Nanobody substitutions at a helical surface of a TfoX domain protein

The nanobody covered a mostly helical patch on its target, a bacterial TfoX N-terminal domain-containing protein. Small and nonpolar residues made up much of this surface, with charged side chains among them.

Target sequence: MAYDEEAAGRVRRCLSAIEGVTEIRMMGGLVFCVNGHMCCGVTGPALMVRVGPDRHAGALAEPSVRPLDIGGGRRPRAFVCVDPAGYADDAALAAWVGRGLAFVGSLAPKKTRQPKKRKPGTGG

Starting nanobody: QLQLVESGGGLVQAGGSMRLSCAASGTIDTYFLGWHRQAPGKQRELVAKILGEYTMYDDSVKGRFTISRDNTKNTVYLQMNSLKVEDTAVYYCAAATLFVRGSWYWGQGTQVTVSS

Structure prediction before any mutation:
């Protein structure tokens, strides 16, 4: 099973300006990793976001947010799940992806190279 | 169709500080935002970028420059401290679309000149 492919596409678009992004199947969904660190993902209809252990309790207090449960009662303390109402707006989704990126950006990269900058003037 | 206008550039002595602002003509909360710079005879390069709470900096400016934004004012800032002559460049605000086919919007740029 499954993850919402449209939601995953929206997350992928948010990450299009980030170098070092890979996708892997784990935790019952699709996970986007940044420089080897799990950042965010989609499981079923929900968005998964790695907010980090220090911000976990605060994030759980927000509307539409619940603990990530990866089976057997296992609930990684660095992650939350956001139900569709909480990321329906593009701005809300961008903010959640930014929170995952902010946490992962505070970690040492597993790659030794810096992200490349995007060229100006490409695109429509 | 998003328009971006930079301000705050000028002449500053090495070691000094300067704050650039970039006013957008519309909401900025669905864009990946950034500052780029172009020194004479060099290619335009990324200085800093921001998406929500995420920030990233070129190594040459880490610890000296801070990107921030105020979505209620549709404004992006670049606080530049401990300025060096090597920071002399035209600084451009940039915005990349996230949820539609890729488009980039650029400001006209503001000159920053750091004298020794």
């Amino acid at each position: 099973m499954a993850y919402d492919e449209e939601a995953a596409g929206r997350v992928r678009r948010c990450l299009s300006a980030i170098e070092g992004v890979t996708e892997i199947r784990m935790m019952g969904g699709l996970v986007f990793c940044v420089n080897g660190h799990m950042c965010c993902g989609v499981t079923g209809p929900a968005l998964m976001v790695r907010v980090g252990p220090d911000r976990h309790a605060g994030a759980l207090a927000e509307p539409s947010v619940r603990p990530l449960d990866i089976g057997g009662g296992r609930r990684p303390r660095a992650f939350v799940c956001v139900d569709p109402a909480g990321y329906a707006d593009d701005a809300a989704l961008a903010a959640w992806v930014g929170r995952g990126l902010a946490f992962v950006g505070s970690l040492a990269p597993k790659k030794t190279r810096q992200p490349k900058k995007r060229k100006p003037g490409t695109g429509g | 169709q998003l328009q971006l206008v930079e301000s705050g550039g000028g002449l500053v002595q090495a070691g000094g500080s300067m704050r650039l602002s970039c006013a957008a003509s519309g909401t900025i909360d669905t864009y990946f935002l950034g500052w780029h710079r172009q020194a004479p005879g060099k290619q335009r390069e990324l200085v800093a970028k921001i998406l929500g709470e995420y920030t990233m900096y070129d190594d040459s400016v880490k610890g000296r420059f801070t990107i921030s934004r105020d979505n209620t004012k549709n404004t992006v800032y670049l606080q530049m401290n401990s300025l060096k002559v090597e920071d002399t460049a035209v600084y451009y605000c940039a915005a990349a679309t996230l949820f539609v086919r890729g488009s980039w919007y650029w400001g006209q740029g503001t000159q920053v000149t750091v004298s020794s």

Numbering runs sequentially along each chain and follows no antibody scheme. The binder's CDR1 lay against target D90 and A91 and the loop residues A17 and I18. CDR2 reached the same loop, R55 and the helix around G98, while CDR3 met R10, R13, C14 and the stretch from D90 to A94.

All structures and binding outcomes described here came from computation, and none was measured. Each mutant was made from the best design so far, the current lead, and compared with it.

Mutant 1. L51→Q changed a CDR2 leucine that grazed target C14, A94, V97, G98 and L101. L98→G removed a CDR3 side chain that rested on target C14, at a position whose backbone hydrogen-bonded to R13. Predicted affinity was far lower, and the model could not place the binder reliably. Lost nonpolar surface at either position may have been responsible.

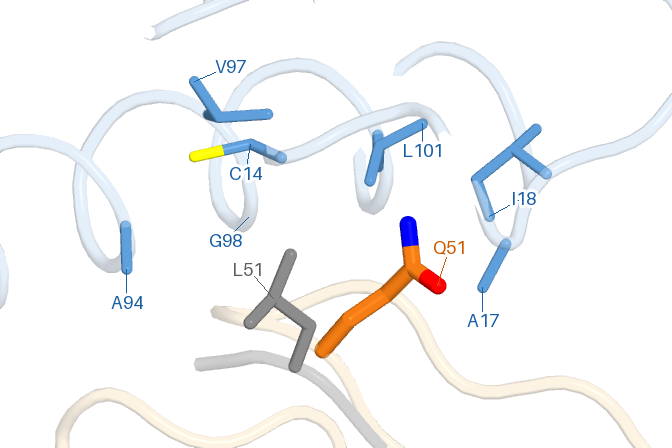
L51→Q overlaid on the earlier pose near target C14, A94 and L101, with the old side chain gray, the new one orange and target residues blue. The close-ups each come from a single predicted structure, whose polar contacts are dashed; the text goes by what most predictions agree on, which may be fewer bonds.

Mutant 2. L98→F, on its own, put an aromatic ring in place of the leucine against target C14. The substitution was predicted to be very harmful. No dependable pose emerged, suggesting that a larger, rigid side chain fitted this spot poorly.

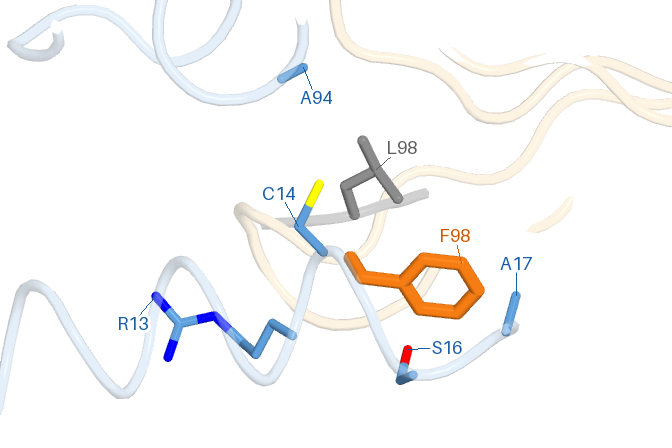
L98→F beside target R13, C14, A17 and A94.

Mutant 3. D29→F replaced a CDR1 aspartate lying on target A91, and G102→W replaced a CDR3 glycine that brushed target R13. By the model, this mutant was much less likely to bind. Its placement was uncertain; either ring might have crowded the interface, or CDR3 might have needed glycine's flexibility.

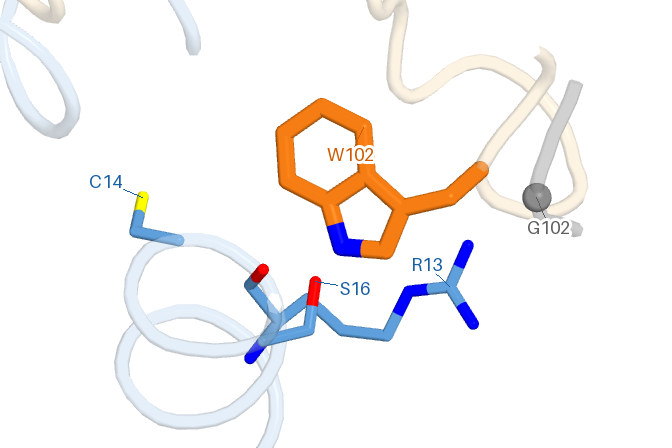
G102→W overlaid on the earlier pose near target R13, C14 and S16.

Mutant 4. V100→G and R101→G stripped neighboring side chains from CDR3. The valine's backbone had hydrogen-bonded to target R13, which the arginine only skimmed. The pair was predicted to diminish binding. The binder shifted, neither glycine held a contact, binder L98 lost its bond to R13, and binder F99 left target A94. Consecutive glycines may have made the loop too loose.

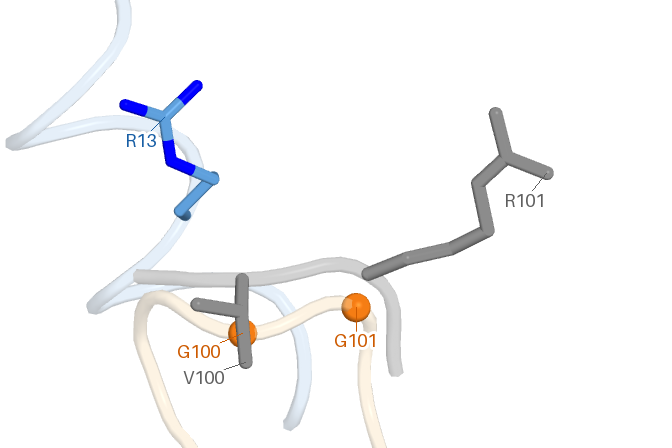
V100→G and R101→G with target R13.

Mutant 5. F99→W enlarged the CDR3 ring that sat among target R10, C14, D90, L93 and A94. Predicted affinity fell steeply. The model found no convincing complex, perhaps because tryptophan was too broad for the space between these helices.

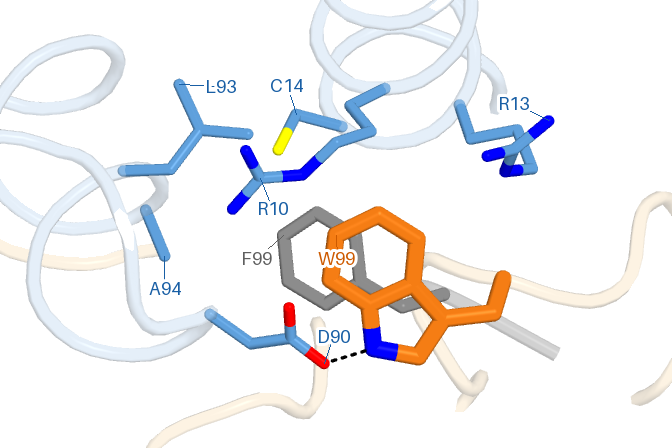
F99→W among target R10, C14, D90, L93 and A94.

Mutant 6. F99→L put a smaller, nonaromatic side chain between the same target helices, while G102→L added bulk near target R13. Together they were predicted to be very harmful, leaving the pose unresolved. Leucine may have filled the ring's space poorly or strained the loop at position 102; the effects could not be separated.

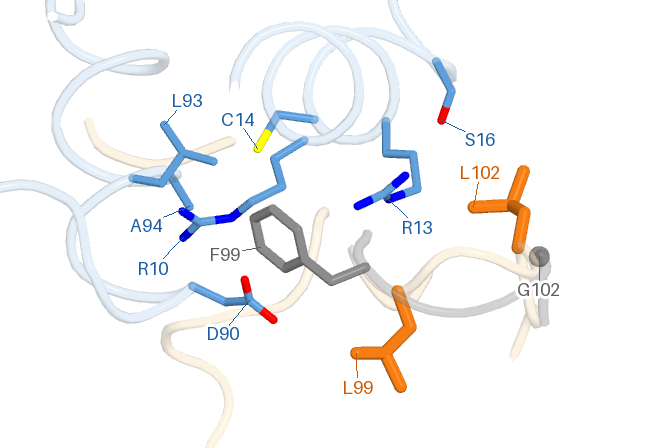
F99→L and G102→L with target R10, R13, C14 and L93.

Mutant 7. G52→H added a side chain at a CDR2 position with no lasting target contact. Predicted affinity was higher, and this mutant became the current lead. The binder shifted, and the histidine settled against target A94 and A95. Alanines leave a helix face fairly open, so the ring probably supplied packing that glycine could not.

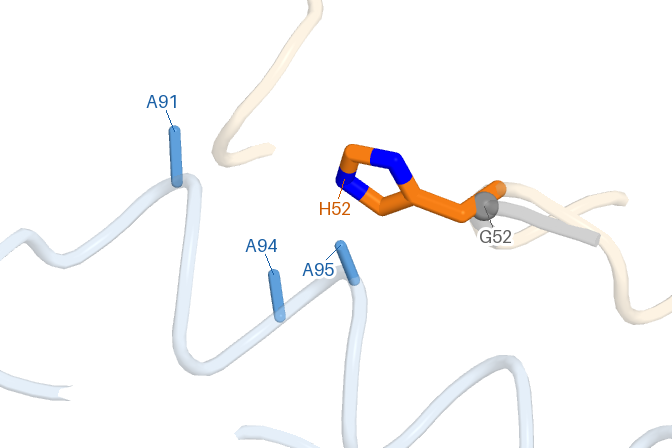
G52→H beside target A91, A94 and A95.

Mutant 8. D29→E lengthened the acidic side chain on target A91, and A96→I enlarged a CDR3 residue that had no stable contact with the target. The pair was predicted to boost binding, and both joined H52 in the current lead. Binder E29 still lay on A91 and I96 gained no partner, so the contacts did not explain the improvement.

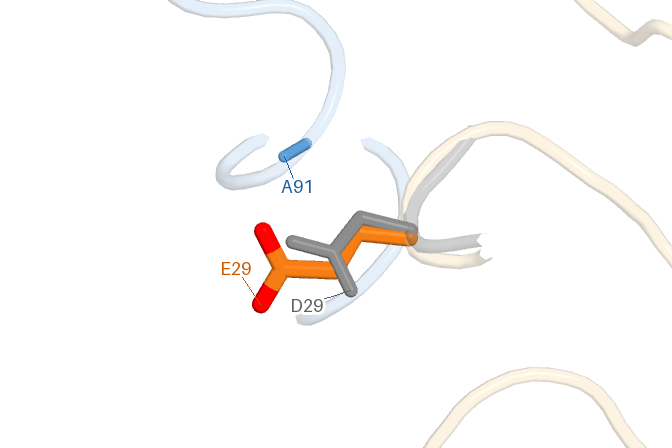
D29→E next to target A91.

Mutant 9. T30→V removed the hydroxyl from a CDR1 threonine against target D90 and A91, and F99→S replaced the ring spanning target C14 and L93 with a small polar group. The model made binding far less likely and gave no trustworthy pose. Serine was probably too short to span that site, though the lost threonine hydroxyl could also have mattered.

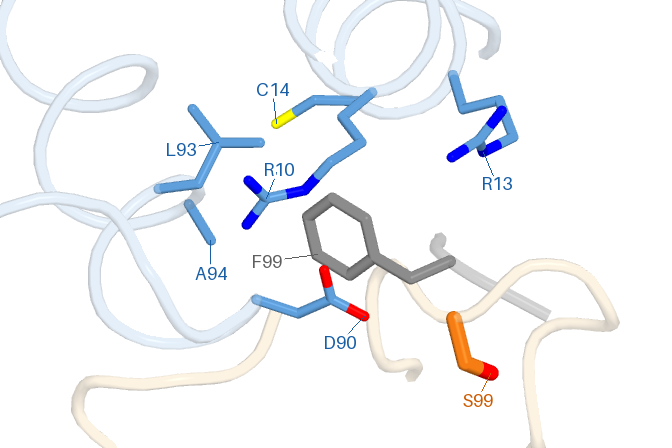
F99→S among target R10, C14, D90 and L93.

Mutant 10. T30→A shortened the threonine on target D90 and A91, and M56→L altered a CDR2 residue without a regular target partner. Predicted affinity was much lower. Binder A30 kept D90 but lost A91, while binder L51 gained packing against target G98. Reduced CDR1 contact was a plausible cause, but an indirect effect of L56 remained possible.

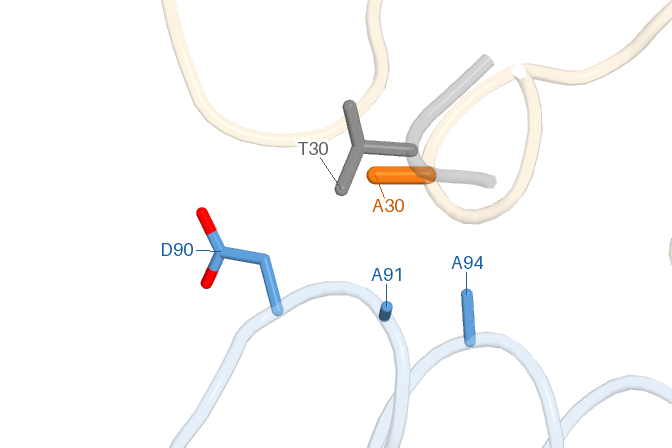
T30→A near target D90, A91 and A94.

Mutant 11. E29→G removed the side chain on target A91, and F99→K put lysine in place of the ring among target R10, C14, D90, L93 and A94. The combination was predicted to be harmless but no real gain, so the current lead stayed. G29 only grazed target A91 and A94. K99 lay against target D90, the backbones of binder K99 and L98 bonded to target R13, and binder L51 met target G98. These contacts, with a positive charge near the aspartate, may have offset the missing ring.

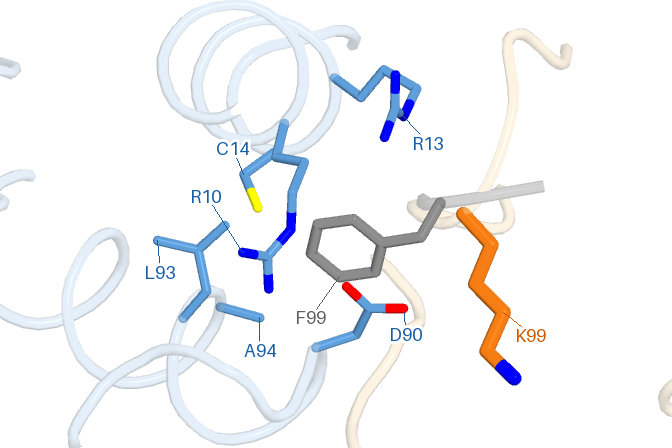
F99→K with target R10, R13, C14 and D90.

Mutant 12. E53→K reversed the charge of a CDR2 glutamate that formed a salt bridge with target R55 and leaned on R99. This was predicted to diminish binding greatly. No reliable pose remained, probably because attraction to those arginines had turned into repulsion.

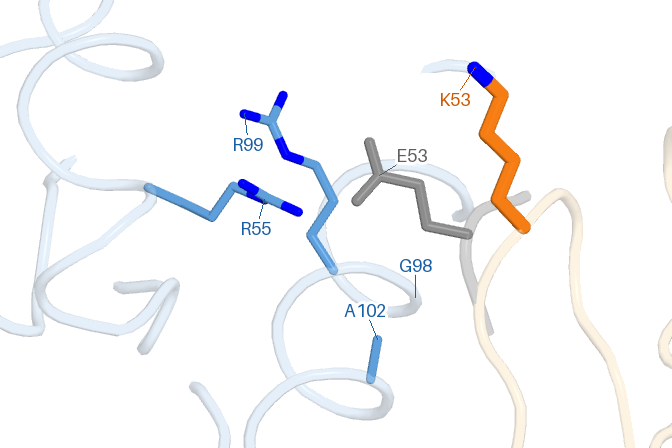
E53→K near target R55 and R99.

Mutant 13. K49→I replaced the CDR2 lysine that hydrogen-bonded to the backbone of target A17. Predicted affinity dropped sharply, and the binder's position became uncertain. An isoleucine side chain cannot donate that bond, which likely helped hold the target's loop.

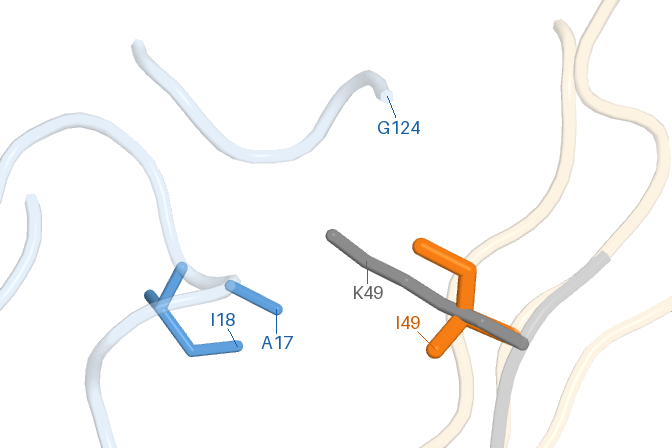
K49→I overlaid on the earlier pose near target A17 and I18.

Mutant 14. E53→Y removed the acid paired with target R55, and Y54→R replaced a CDR2 ring resting on target I18, G98, L101 and A102. The mutant was far less likely to bind, by the model, which settled on no clear arrangement. Losing the salt bridge, losing aromatic packing and adding positive charge near target arginines could each have contributed.

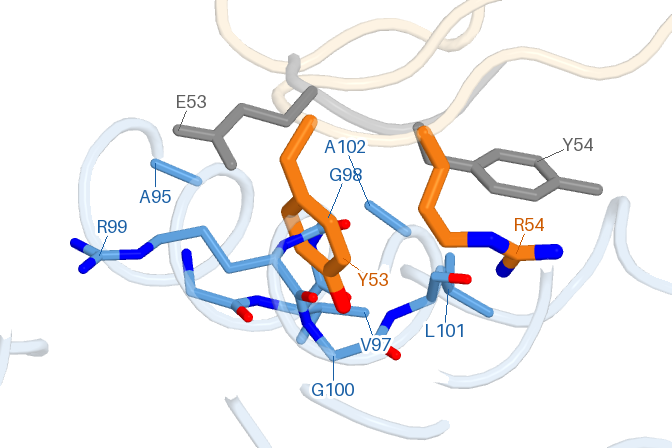
E53→Y and Y54→R overlaid on the earlier pose along target A95 to A102.

Mutant 15. K49→F replaced the lysine bonded to target A17, and L98→Y replaced the leucine on target C14. These substitutions were predicted to be severely harmful, with no credible pose. Both echoed earlier single changes, suggesting a lost hydrogen bond at position 49 and an ill-fitting ring at 98.

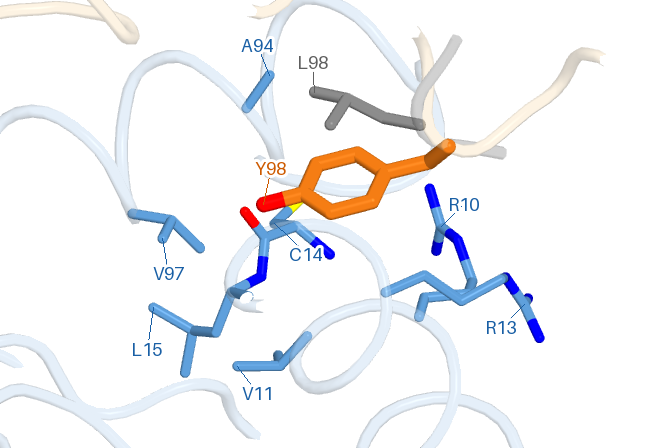
L98→Y overlaid on the earlier pose near target R13, C14 and A94.

Mutant 16. V100→G and S103→G trimmed CDR3 residues that made no persistent target contact in the current lead. Predicted affinity rose, and both were carried forward. G100 brushed target R13 and G103 gained no partner; binder L51 came to rest on target G98, while F99 left target A94. Added flexibility may have let the binder seat better. V100→G also appeared in mutant 4, so its companion substitution or the surrounding sequence presumably made the difference.

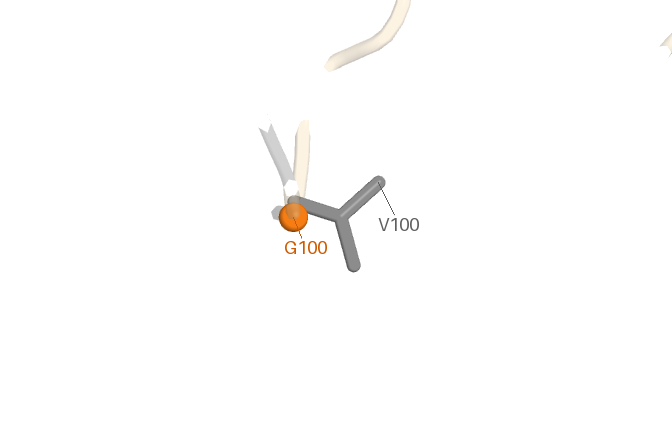
V100→G, with no target residue near enough to be drawn.

Mutant 17. F32→S removed a CDR1 ring from target A17 and I18, and H52→G took the histidine off target A94 and A95. The pair was predicted to be harmful. Neither new residue held a contact, binder L51 moved from target G98 to L101, and F99 regained target A94. Lost packing was the likely cause, consistent with mutant 7, though the share due to F32 was unknown.

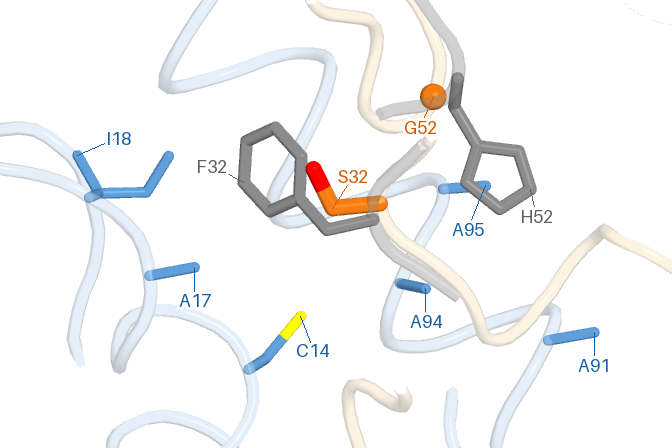
F32→S and H52→G with target A17, I18, A94 and A95.

Mutant 18. T30→F enlarged the threonine on target D90 and A91, and F99→W enlarged the ring against target R10, C14, D90 and L93. Predicted affinity was far lower, and no well-defined complex resulted. Crowding seemed likely, as tryptophan alone had fared similarly in mutant 5.

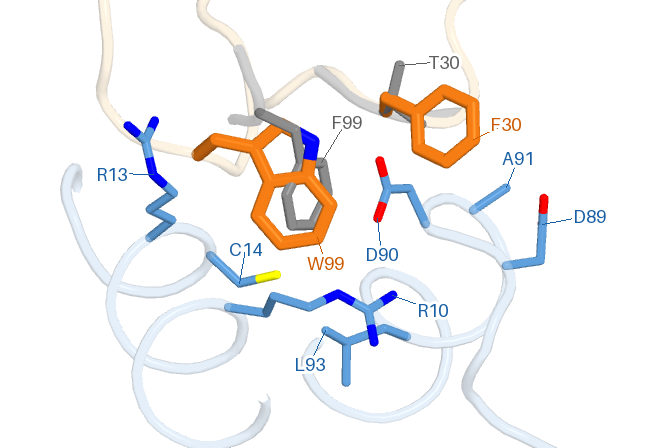
T30→F and F99→W overlaid on the earlier pose near target R10, C14, D90 and A91.

Mutant 19. Y54→W widened the aromatic side chain covering target I18, G98, L101 and A102. The model judged binding less likely. Tryptophan kept I18, L101 and A102, but both it and binder L51 lost target G98. The bigger ring may have held CDR2 away from that part of the helix.

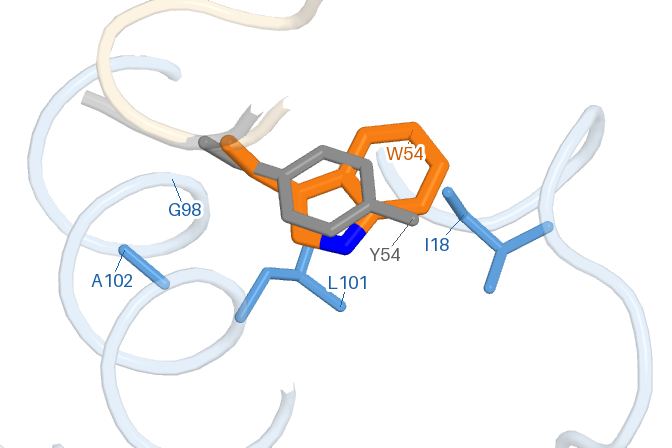
Y54→W against target I18, G98, L101 and A102.

The best design overall was mutant 16, carrying D29→E, G52→H, A96→I, V100→G and S103→G. Its predicted affinity was far higher than the starting nanobody's, and its interface was modelled with confidence.

Final nanobody: QLQLVESGGGLVQAGGSMRLSCAASGTIETYFLGWHRQAPGKQRELVAKILHEYTMYDDSVKGRFTISRDNTKNTVYLQMNSLKVEDTAVYYCAAITLFGRGGWYWGQGTQVTVSS

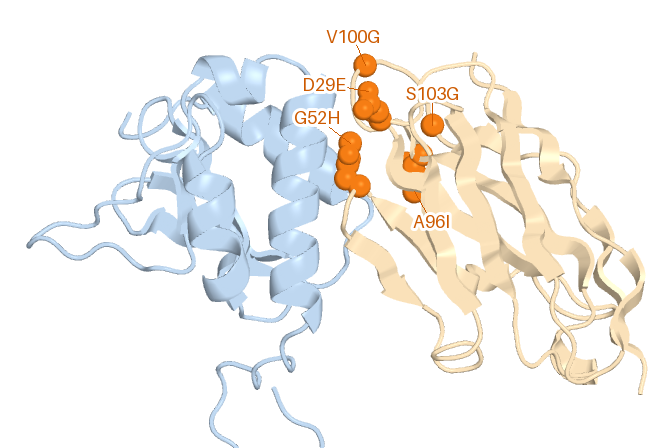
The final complex, with the target pale blue, the binder pale orange and side chains that differ from the start as orange spheres.

Against this target, the predictions favored closely fitted packing supported by specific polar contacts. In the binder's CDR2, that meant lysine at 49 to bond to the target's A17 backbone, histidine at 52 to cover A94 and A95, an acid at 53 to pair with R55, and tyrosine rather than tryptophan at 54. Binder E29, T30, F32 and L51 added packing, although they were only ever changed alongside other residues.

In CDR3, the predictions favored leucine at 98 against target C14 and phenylalanine at 99 between the helices, with lysine at 99 a comparable alternative in one pairing. Glycines at 100 and 103 were predicted to help together, as were E29 and I96. The model disfavored aromatic rings at 98, tryptophan at 99, nonpolar replacements at 49 and positive charge at 53. On the weaker evidence of paired substitutions, it also argued against bulk at 102, glycines at both 100 and 101, and replacing the threonine at 30.